The surface this nanobody covers on MoaE, a molybdopterin biosynthesis protein from Aspergillaceae, is made of short stretches of strand, the start of a helix and neighbouring loops, with aromatic side chains set among charged ones.

Target: MRVVEPPAGVRTALSKISSPNAGANILFLGTTRNSFEDRPVSTLSYTAYPPLALKTLSKIAEDAVTKHGLLGVVIGHRLGDVPIGESSIVIAVSAGHRGAAWRAGEEVLEECKEKAEIWKREVFVDGEGEWRANRDRDAEGKLKVVQG

Starting nanobody: QVQLVESGGGSVQAGGSLRLSCAASGSTSRILAMGWFRQAPGKEREGVAALMTFAGYTYYANSVKGRFTVSLDNAKNTVYLQMNSLKPEDTALYYCAAMVTPADFGINPKNYDYWGQGTQVTVSA

Computed backbone of the complex, before any changes:
């Protein structure tokens, strides 16, 4: 299980979740898109407080294993600049069957976005955005309402 | 649990300077950002300045840019607000706040979890 790691490849993540009892392996890659709100993006920049972020990601992974009966979970998140088309987050999950794998994969991703102490900032061609938490949009990309 | 105690408020003539302090105690290792907010009588609380404690990034309201500076002394778990070129419209009760639950970085008061009791700043013409 990995949390807030140096760039580790997809091959490493899949190897770490491998199990002879796994009938399902799923992989999610969050990649940098070339635009944000119709403005061209050159890169996304990420920062985090690693001691807290590592604890949070580990708890998310542990809870998912218990809740869904997973065989393996890997969460990796890159820091610094992540160019267009490169992955910022890798989530790999293995389970006995596909239902648990899919449900857990989606839940782990949403929990990471909701809870992890990781911020992002767009670097546009003509300027920089503000530091935002990774939970600013729902699964369909719609902006969430900030509540107090 | 985090406790915040502001100090340094007072009265000053327009054009003068004050430095506010906010000492944090308790579970301070959980603090992700510190912010300064203010509320004048009959007005809503508004954000003034903020600092991302682990990365040094800062954010300022447009009304205070160039006049106010936020800074952090990690050894003392104390954040400061240096206020220069003060104006009568800066008169308000100033609050310190801490973010421990991840939220967008900035000066939105709804993103801050712990609050001090406030210190009064009065700027006379």
């Amino acid at each position: 299980m990995r949390v807030v790691e140096p760039p580790a490849g997809v091959r490493t993540a899949l190897s770490k979740i491998s199990s002879p009892n796994a009938g399902a392996n799923i992989l999610f890659l969050g990649t940098t898109r070339n635009s944000f709100e119709d403005r061209p993006v050159s890169t996304l920049s990420y920062t985090a407080y690693p001691p807290l972020a590592l604890k949070t990601l580990s708890k998310i992974a542990e809870d998912a294993v218990t809740k869904h009966g997973l065989l393996g979970v890997v969460i990796g998140h890159r820091l610094g600049d992540v160019p267009i088309g490169e992955s910022s987050i890798v989530i790999a999950v293995s389970a006995g069957h596909r239902g648990a794998a899919w449900r857990a994969g989606e839940e782990v991703l949403e929990e990471c976005k909701e809870k992890a102490e990781i911020w992002k900032r767009e670097v546009f061609v003509d300027g920089e955005g503000e530091w935002r938490a990774n939970r600013d949009r729902d699964a369909e990309g719609k902006l969430k309402v900030v509540q107090g | 649990q985090v406790q915040l105690v502001e100090s340094g408020g007072g009265s000053v003539q327009a054009g003068g300077s004050l430095r506010l302090s906010c000492a944090a105690s308790g579970s301070t290792s959980r603090i992700l950002a510190m912010g300064w907010f203010r509320q004048a009588p009959g007005k809503e609380r508004e954000g003034v300045a903020a600092l991302m404690t682990f990365a040094g990034y800062t954010y300022y309201a447009n009304s205070v840019k160039g006049r106010f500076t936020v800074s952090l002394d990690n050894a003392k778990n104390t954040v400061y607000l240096q206020m220069n070129s003060l104006k009568p419209e800066d008169t308000a009760l100033y609050y310190c706040a801490a973010m421990v639950t991840p939220a967008d970085f900035g000066i939105n008061p709804k993103n801050y979890d712990y609050w001090g009791q406030g210190t009064q700043v009065t700027v006379s013409a």

Residues are numbered sequentially along each chain, not by an antibody scheme. All structures here are predicted, and every verdict on binding is computed from them rather than measured. Each mutant is built on the working design, the best so far, and compared with it.

## Mutant 1: Leu32Met

Leu32, in the binder's CDR1, rests against target Glu117 and Trp119. Replacing it with the longer, unbranched methionine lowers predicted affinity. The model cannot place this mutant reliably, so no contacts explain the drop. Leucine stays.

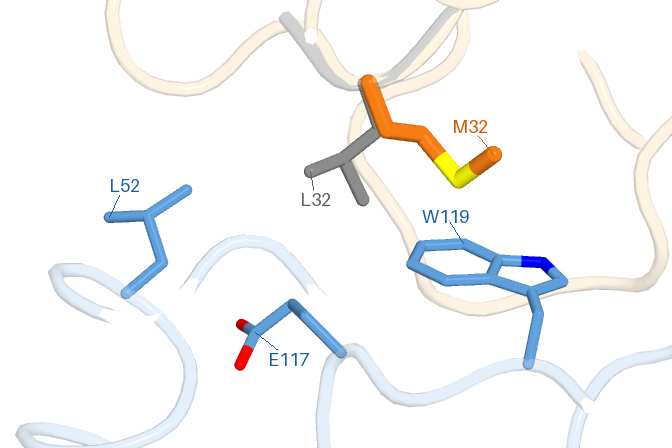
Leu32Met laid onto the earlier pose near target Leu52, Glu117 and Trp119, with the old side chain gray, the new one orange and target residues blue. Dashes in these pictures mark polar contacts in a single prediction; some don't hold up in repeat predictions, and the text doesn't count them.

## Mutant 2: Asp104Val

In CDR3, Asp104 lies against target Arg132 and hydrogen-bonds to the backbone of Ala133. The valine mutant is expected to be a weaker binder, and its pose is uncertain. A hydrocarbon side chain cannot hydrogen-bond and probably suits this arginine-rich loop less well.

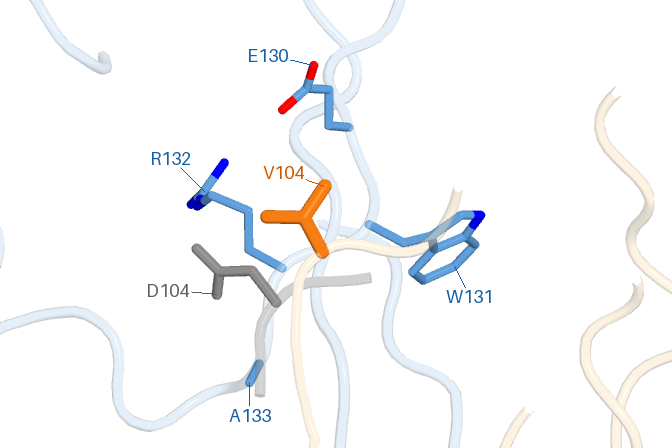
Asp104Val beside target Glu130, Trp131, Arg132 and Ala133.

## Mutant 3: Phe54Ile

Phe54 of CDR2 contacts target Ala48, Tyr49 and Trp119. With isoleucine in its place, computed binding goes down and no dependable pose emerges. The smaller, branched side chain may be a poor substitute for a flat ring among aromatic neighbours.

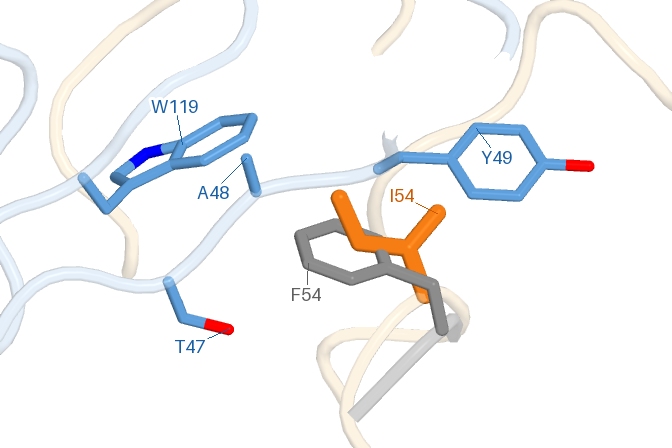
Phe54Ile laid onto the earlier pose, with target Thr47, Ala48, Tyr49 and Trp119.

## Mutant 4: Ser29Val, Arg30Asn, Pro102Gln

In CDR1, Ser29 grazes target Tyr49 and Leu52, and Arg30 grazes Leu52. Pro102 in CDR3 sits against target Glu117 and Trp119, its backbone hydrogen-bonded to Arg135. With all three mutated, predicted affinity is higher, and this becomes the working design.

Val29 and Asn30 remain peripheral. Gln102 keeps proline's packing, reaches target Ala133 and hydrogen-bonds to the Ile118 backbone, while the bond to Arg135 goes. Elsewhere, binder Asp104 gains a salt bridge to target Arg137, Phe54 meets target Thr47, and Leu32 leaves target Glu117. The longer reach at 102 may help, but the mutations' effects cannot be separated.

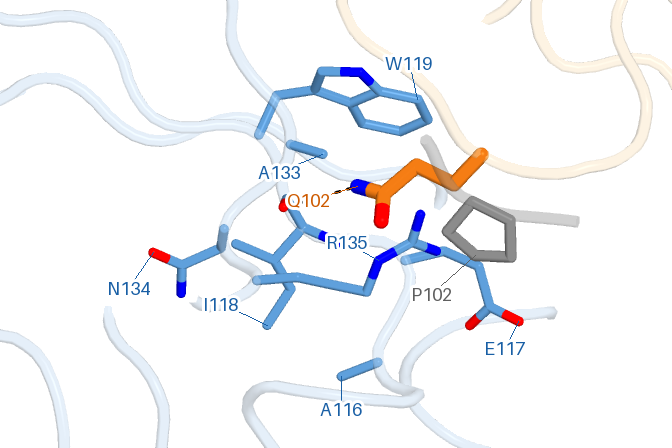
Pro102Gln among target Glu117, Ile118, Trp119, Ala133 and Arg135.

## Mutant 5: Tyr57Phe, Gln102Lys, Asp104Ala

Tyr57 of CDR2 touches target Thr47 and Trp131, while Gln102 and Asp104 make the polar contacts just described. The combination is predicted to be strongly deleterious and yields no trustworthy pose. Removing an acid and adding a lysine near the target's arginines is one plausible cause.

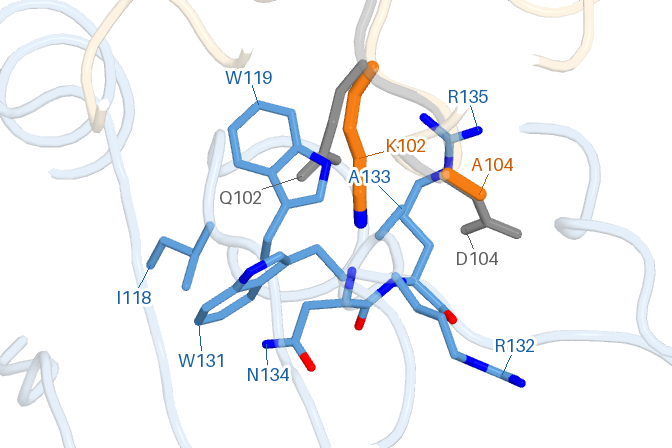
Gln102Lys and Asp104Ala laid onto the earlier pose, near target Ile118, Trp119, Arg132 and Ala133.

## Mutant 6: Gln102Met

Gln102 lies against target Glu117, Trp119 and Ala133 and bonds to the Ile118 backbone. Methionine, similar in length but nonpolar, is superior by the score and is carried forward.

Met102 trades that hydrogen bond for packing against target Ile118, and its backbone bonds to Arg135. Binder Leu32 regains target Glu117 and Phe105 reaches target Trp119, although Tyr59 loses target Glu130. Flexible hydrophobic packing seems to be worth more here than a polar tip.

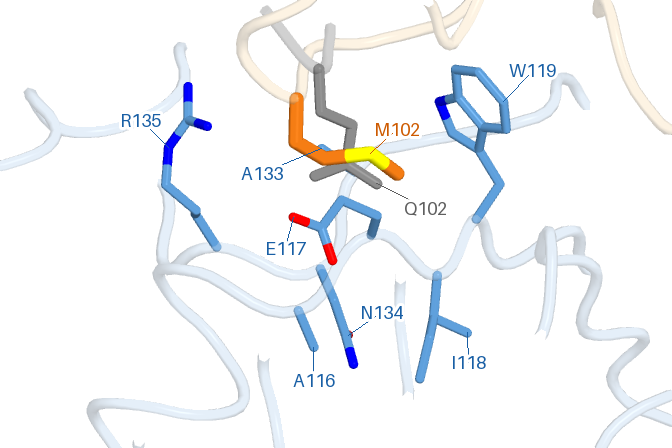
Gln102Met with target Glu117, Ile118, Trp119, Ala133 and Arg135.

## Mutant 7: Thr53Val, Phe54Glu, Phe105Leu

Thr53 in CDR2 has no consistent target contact, and Phe54 covers target Thr47, Ala48, Tyr49 and Trp119. Phe105 in CDR3 touches target Trp119 and Trp131 and pairs with the latter's backbone. Computed binding falls sharply for the triple mutant, whose placement is unresolved. Losing two rings and putting a charge on a largely nonpolar patch could both contribute.

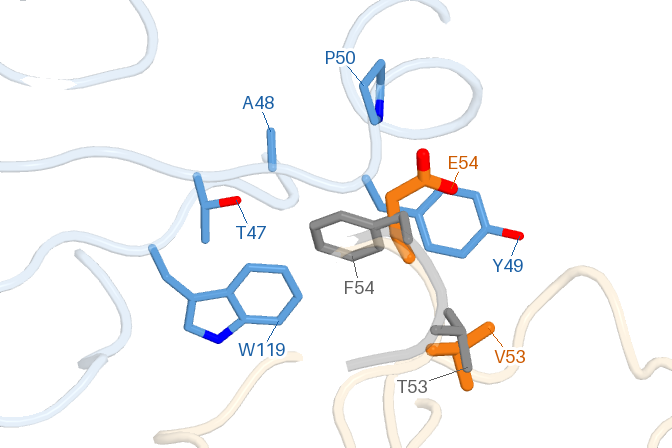
Phe54Glu and Thr53Val near target Thr47, Ala48, Tyr49, Pro50 and Trp119.

## Mutant 8: Thr53Val, Met102Gln, Phe105Leu

Here the non-contacting Thr53 changes along with Met102 and Phe105, which both lean on target Trp119. Predicted affinity is much lower. Val53 makes no steady contact either, Gln102 again hydrogen-bonds to target Ile118 instead of packing on it, and Leu105 holds Trp131 but misses Trp119. Undoing the methionine gain probably accounts for part of the loss.

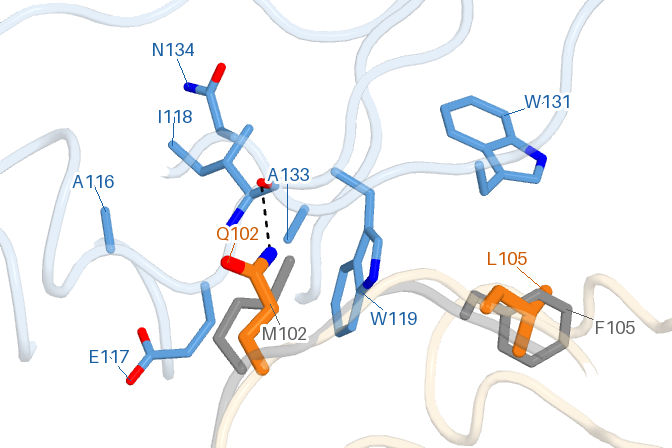
Met102Gln and Phe105Leu with target Glu117, Ile118, Trp119, Trp131 and Ala133.

## Mutant 9: Phe105Leu

This mutation alone tests the ring that spans target Trp119 and Trp131. The mutant is inferior by the score. Leu105 keeps its packing and backbone bond with Trp131, and binder Tyr59 recovers target Glu130, but the contact from 105 to Trp119 is gone. Touching both tryptophans appears to matter.

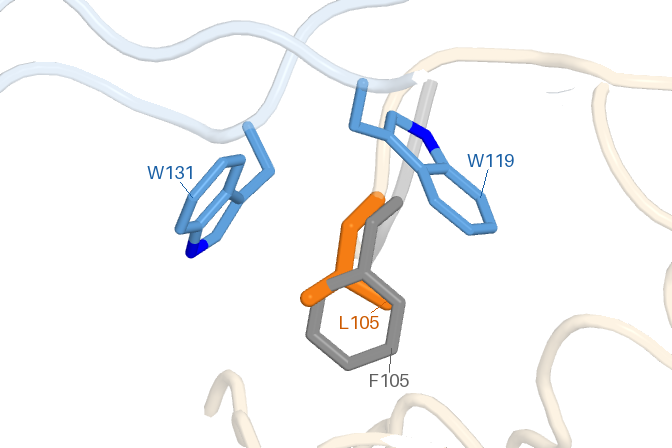
Phe105Leu beside target Trp119 and Trp131.

## Mutant 10: Phe54Val, Tyr57Ser, Met102Lys

Phe54 covers target Thr47 to Tyr49 and Trp119, Tyr57 touches target Trp131, and Met102 contacts target Glu117 to Trp119 and Ala133. The result is expected to be a far weaker binder, with no credible pose. Two rings shrink as a charge arrives, so the blame cannot be assigned.

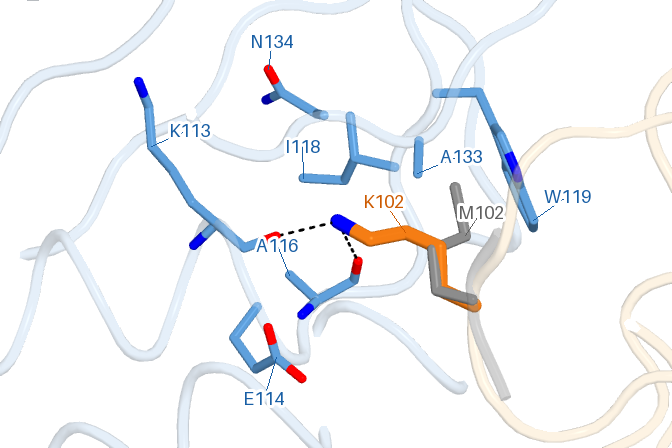
Met102Lys near target Lys113, Glu114, Ala116, Ile118 and Trp119.

## Mutant 11: Met52Leu, Met102Phe, Asp104Gly

Met52 of CDR2 contacts target Thr47, Trp119 and Trp131. Met102 lies along target Glu117 to Trp119, and Asp104 pairs with target Arg137. Together the mutations are predicted to be highly deleterious, and the model finds no settled arrangement. Less adaptable side chains at 52 and 102 may fit poorly, and glycine cannot form the salt bridge.

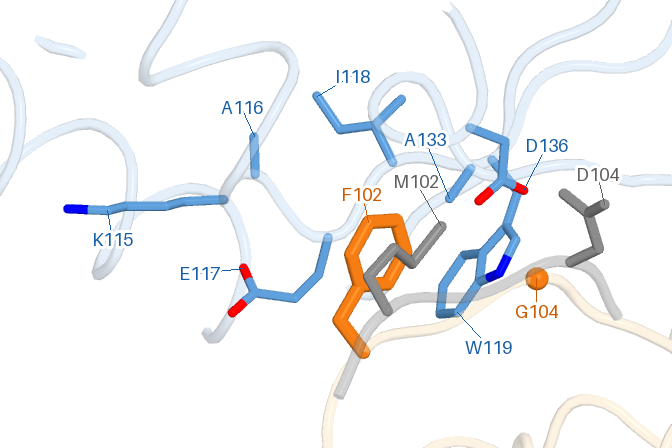
Met102Phe and Asp104Gly near target Glu117, Ile118, Trp119, Ala133 and Asp136.

## Mutant 12: Leu32Met

Leu32 touches target Glu117 and Trp119, as at the start, but the binder now carries Val29, Asn30 and Met102. This time predicted affinity is much higher, and the mutant becomes the working design.

Met32 keeps both contacts and extends to target Tyr49 and Leu52. The backbones of binder Val29 and Ile31 now hydrogen-bond to target Tyr49, and Phe54 shifts to lie against target Tyr49 and Pro50. Methionine seems to help seat CDR1. Since the same mutation was unfavorable in mutant 1, its benefit evidently depends on one or more of the intervening changes.

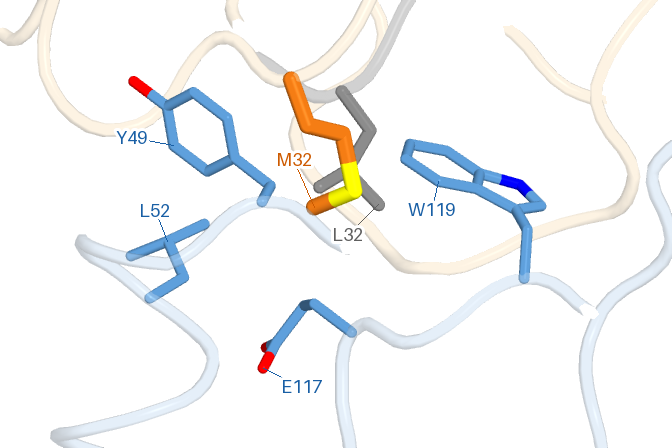
Leu32Met with target Tyr49, Leu52, Glu117 and Trp119.

## Mutant 13: Met102Lys

Met102 packs against target Glu117, Ile118, Trp119 and Ala133. With lysine as the only change, computed binding goes down. Lys102 hydrogen-bonds to the backbones of target Lys113, Glu114 and Ala116, but loses Ile118. Binder Ile31 also loses its bond to target Tyr49, Phe105 leaves target Trp119, and Phe54 returns to its earlier contacts. The new hydrogen bonds apparently do not repay these losses and the cost of stripping water from a charge.

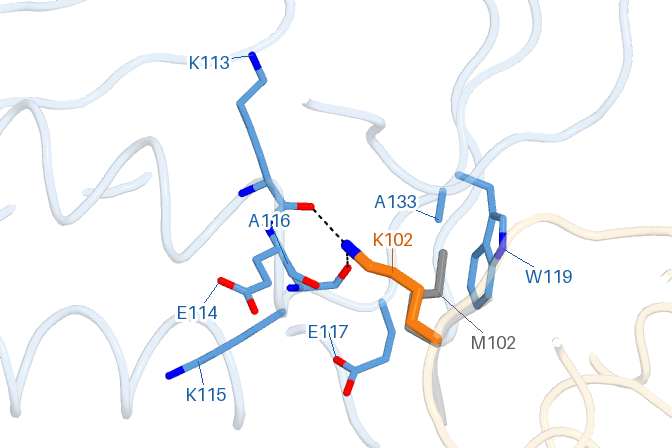
Met102Lys with target Lys113, Glu114, Ala116, Glu117, Trp119 and Ala133.

## Mutant 14: Phe54Trp, Tyr57Leu, Phe105Tyr

Phe54 rests on target Tyr49 and Pro50, Tyr57 on target Thr47 and Trp131, and Phe105 on both target tryptophans. This mutant is markedly inferior by the score. Trp54 broadens its packing and hydrogen-bonds to target Thr47 and the Ala48 backbone, but Leu57 loses Thr47 and Tyr105 loses Trp119. Those losses may outweigh the additions, though no mutation is isolated.

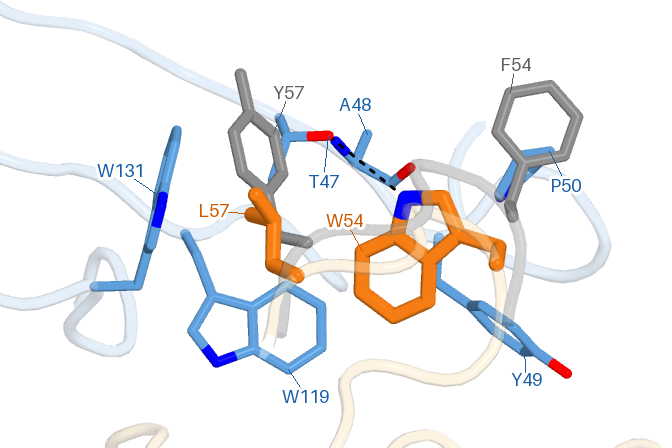
Phe54Trp and Tyr57Leu near target Thr47, Ala48, Tyr49, Pro50, Trp119 and Trp131.

## Mutant 15: Met32Tyr

Met32 links target Tyr49 and Leu52 with Glu117 and Trp119. Tyrosine there lowers predicted affinity substantially. Tyr32 keeps the other contacts but misses target Tyr49, the CDR1 backbone bonds to Tyr49 disappear, and binder Phe54 leaves target Pro50. A rigid ring probably prevents the loop from settling as it does with methionine.

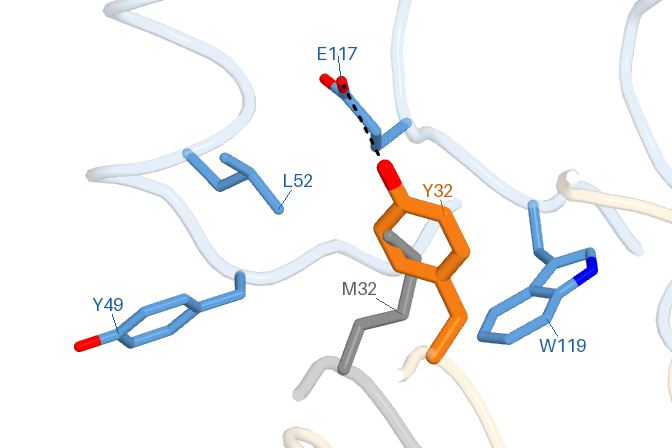
Met32Tyr with target Tyr49, Leu52, Glu117 and Trp119.

## What the predictions favor

The best design is mutant 12, carrying Ser29Val, Arg30Asn, Leu32Met and Pro102Met. Its interface is modelled with confidence, and it is expected to be a much stronger binder than the starting nanobody.

Final nanobody: QVQLVESGGGSVQAGGSLRLSCAASGSTVNIMAMGWFRQAPGKEREGVAALMTFAGYTYYANSVKGRFTVSLDNAKNTVYLQMNSLKPEDTALYYCAAMVTMADFGINPKNYDYWGQGTQVTVSA

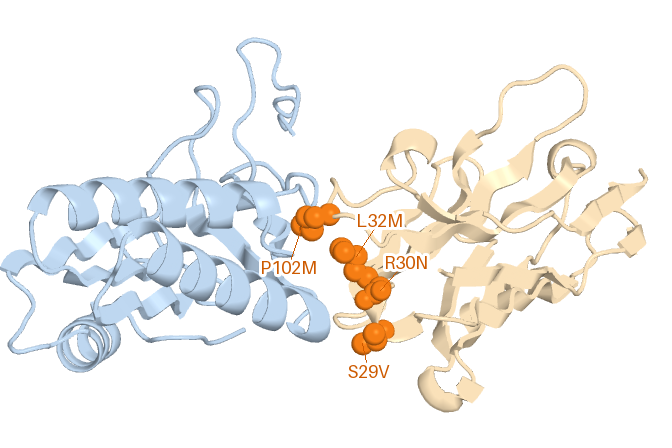
The final complex, with the target pale blue, the binder pale orange and side chains that differ from the start as orange spheres.

The predictions favor surrounding target Trp119 with hydrophobic side chains. Flexible methionine does best at binder position 102, where it also reaches target Ile118, and, in the improved background, at 32, where it reaches target Tyr49 and Leu52. Phenylalanine is preferred at 54, beside target Tyr49, and at 105, spanning the target's tryptophans. Binder Met52 and Tyr57 also cover target Trp131, though neither is tested alone.

The favored polar contacts are Asp104 against the target's arginine-rich loop and backbone hydrogen bonds from binder Val29 and Ile31 to target Tyr49, Ala103 to target Trp119, and Phe105 to target Trp131. The models argue against aliphatic replacements for the rings at 54 and 105, loss of the acid at 104, tyrosine at 32, and trading methionine's packing at 102 for a polar or charged tip, even one that adds hydrogen bonds.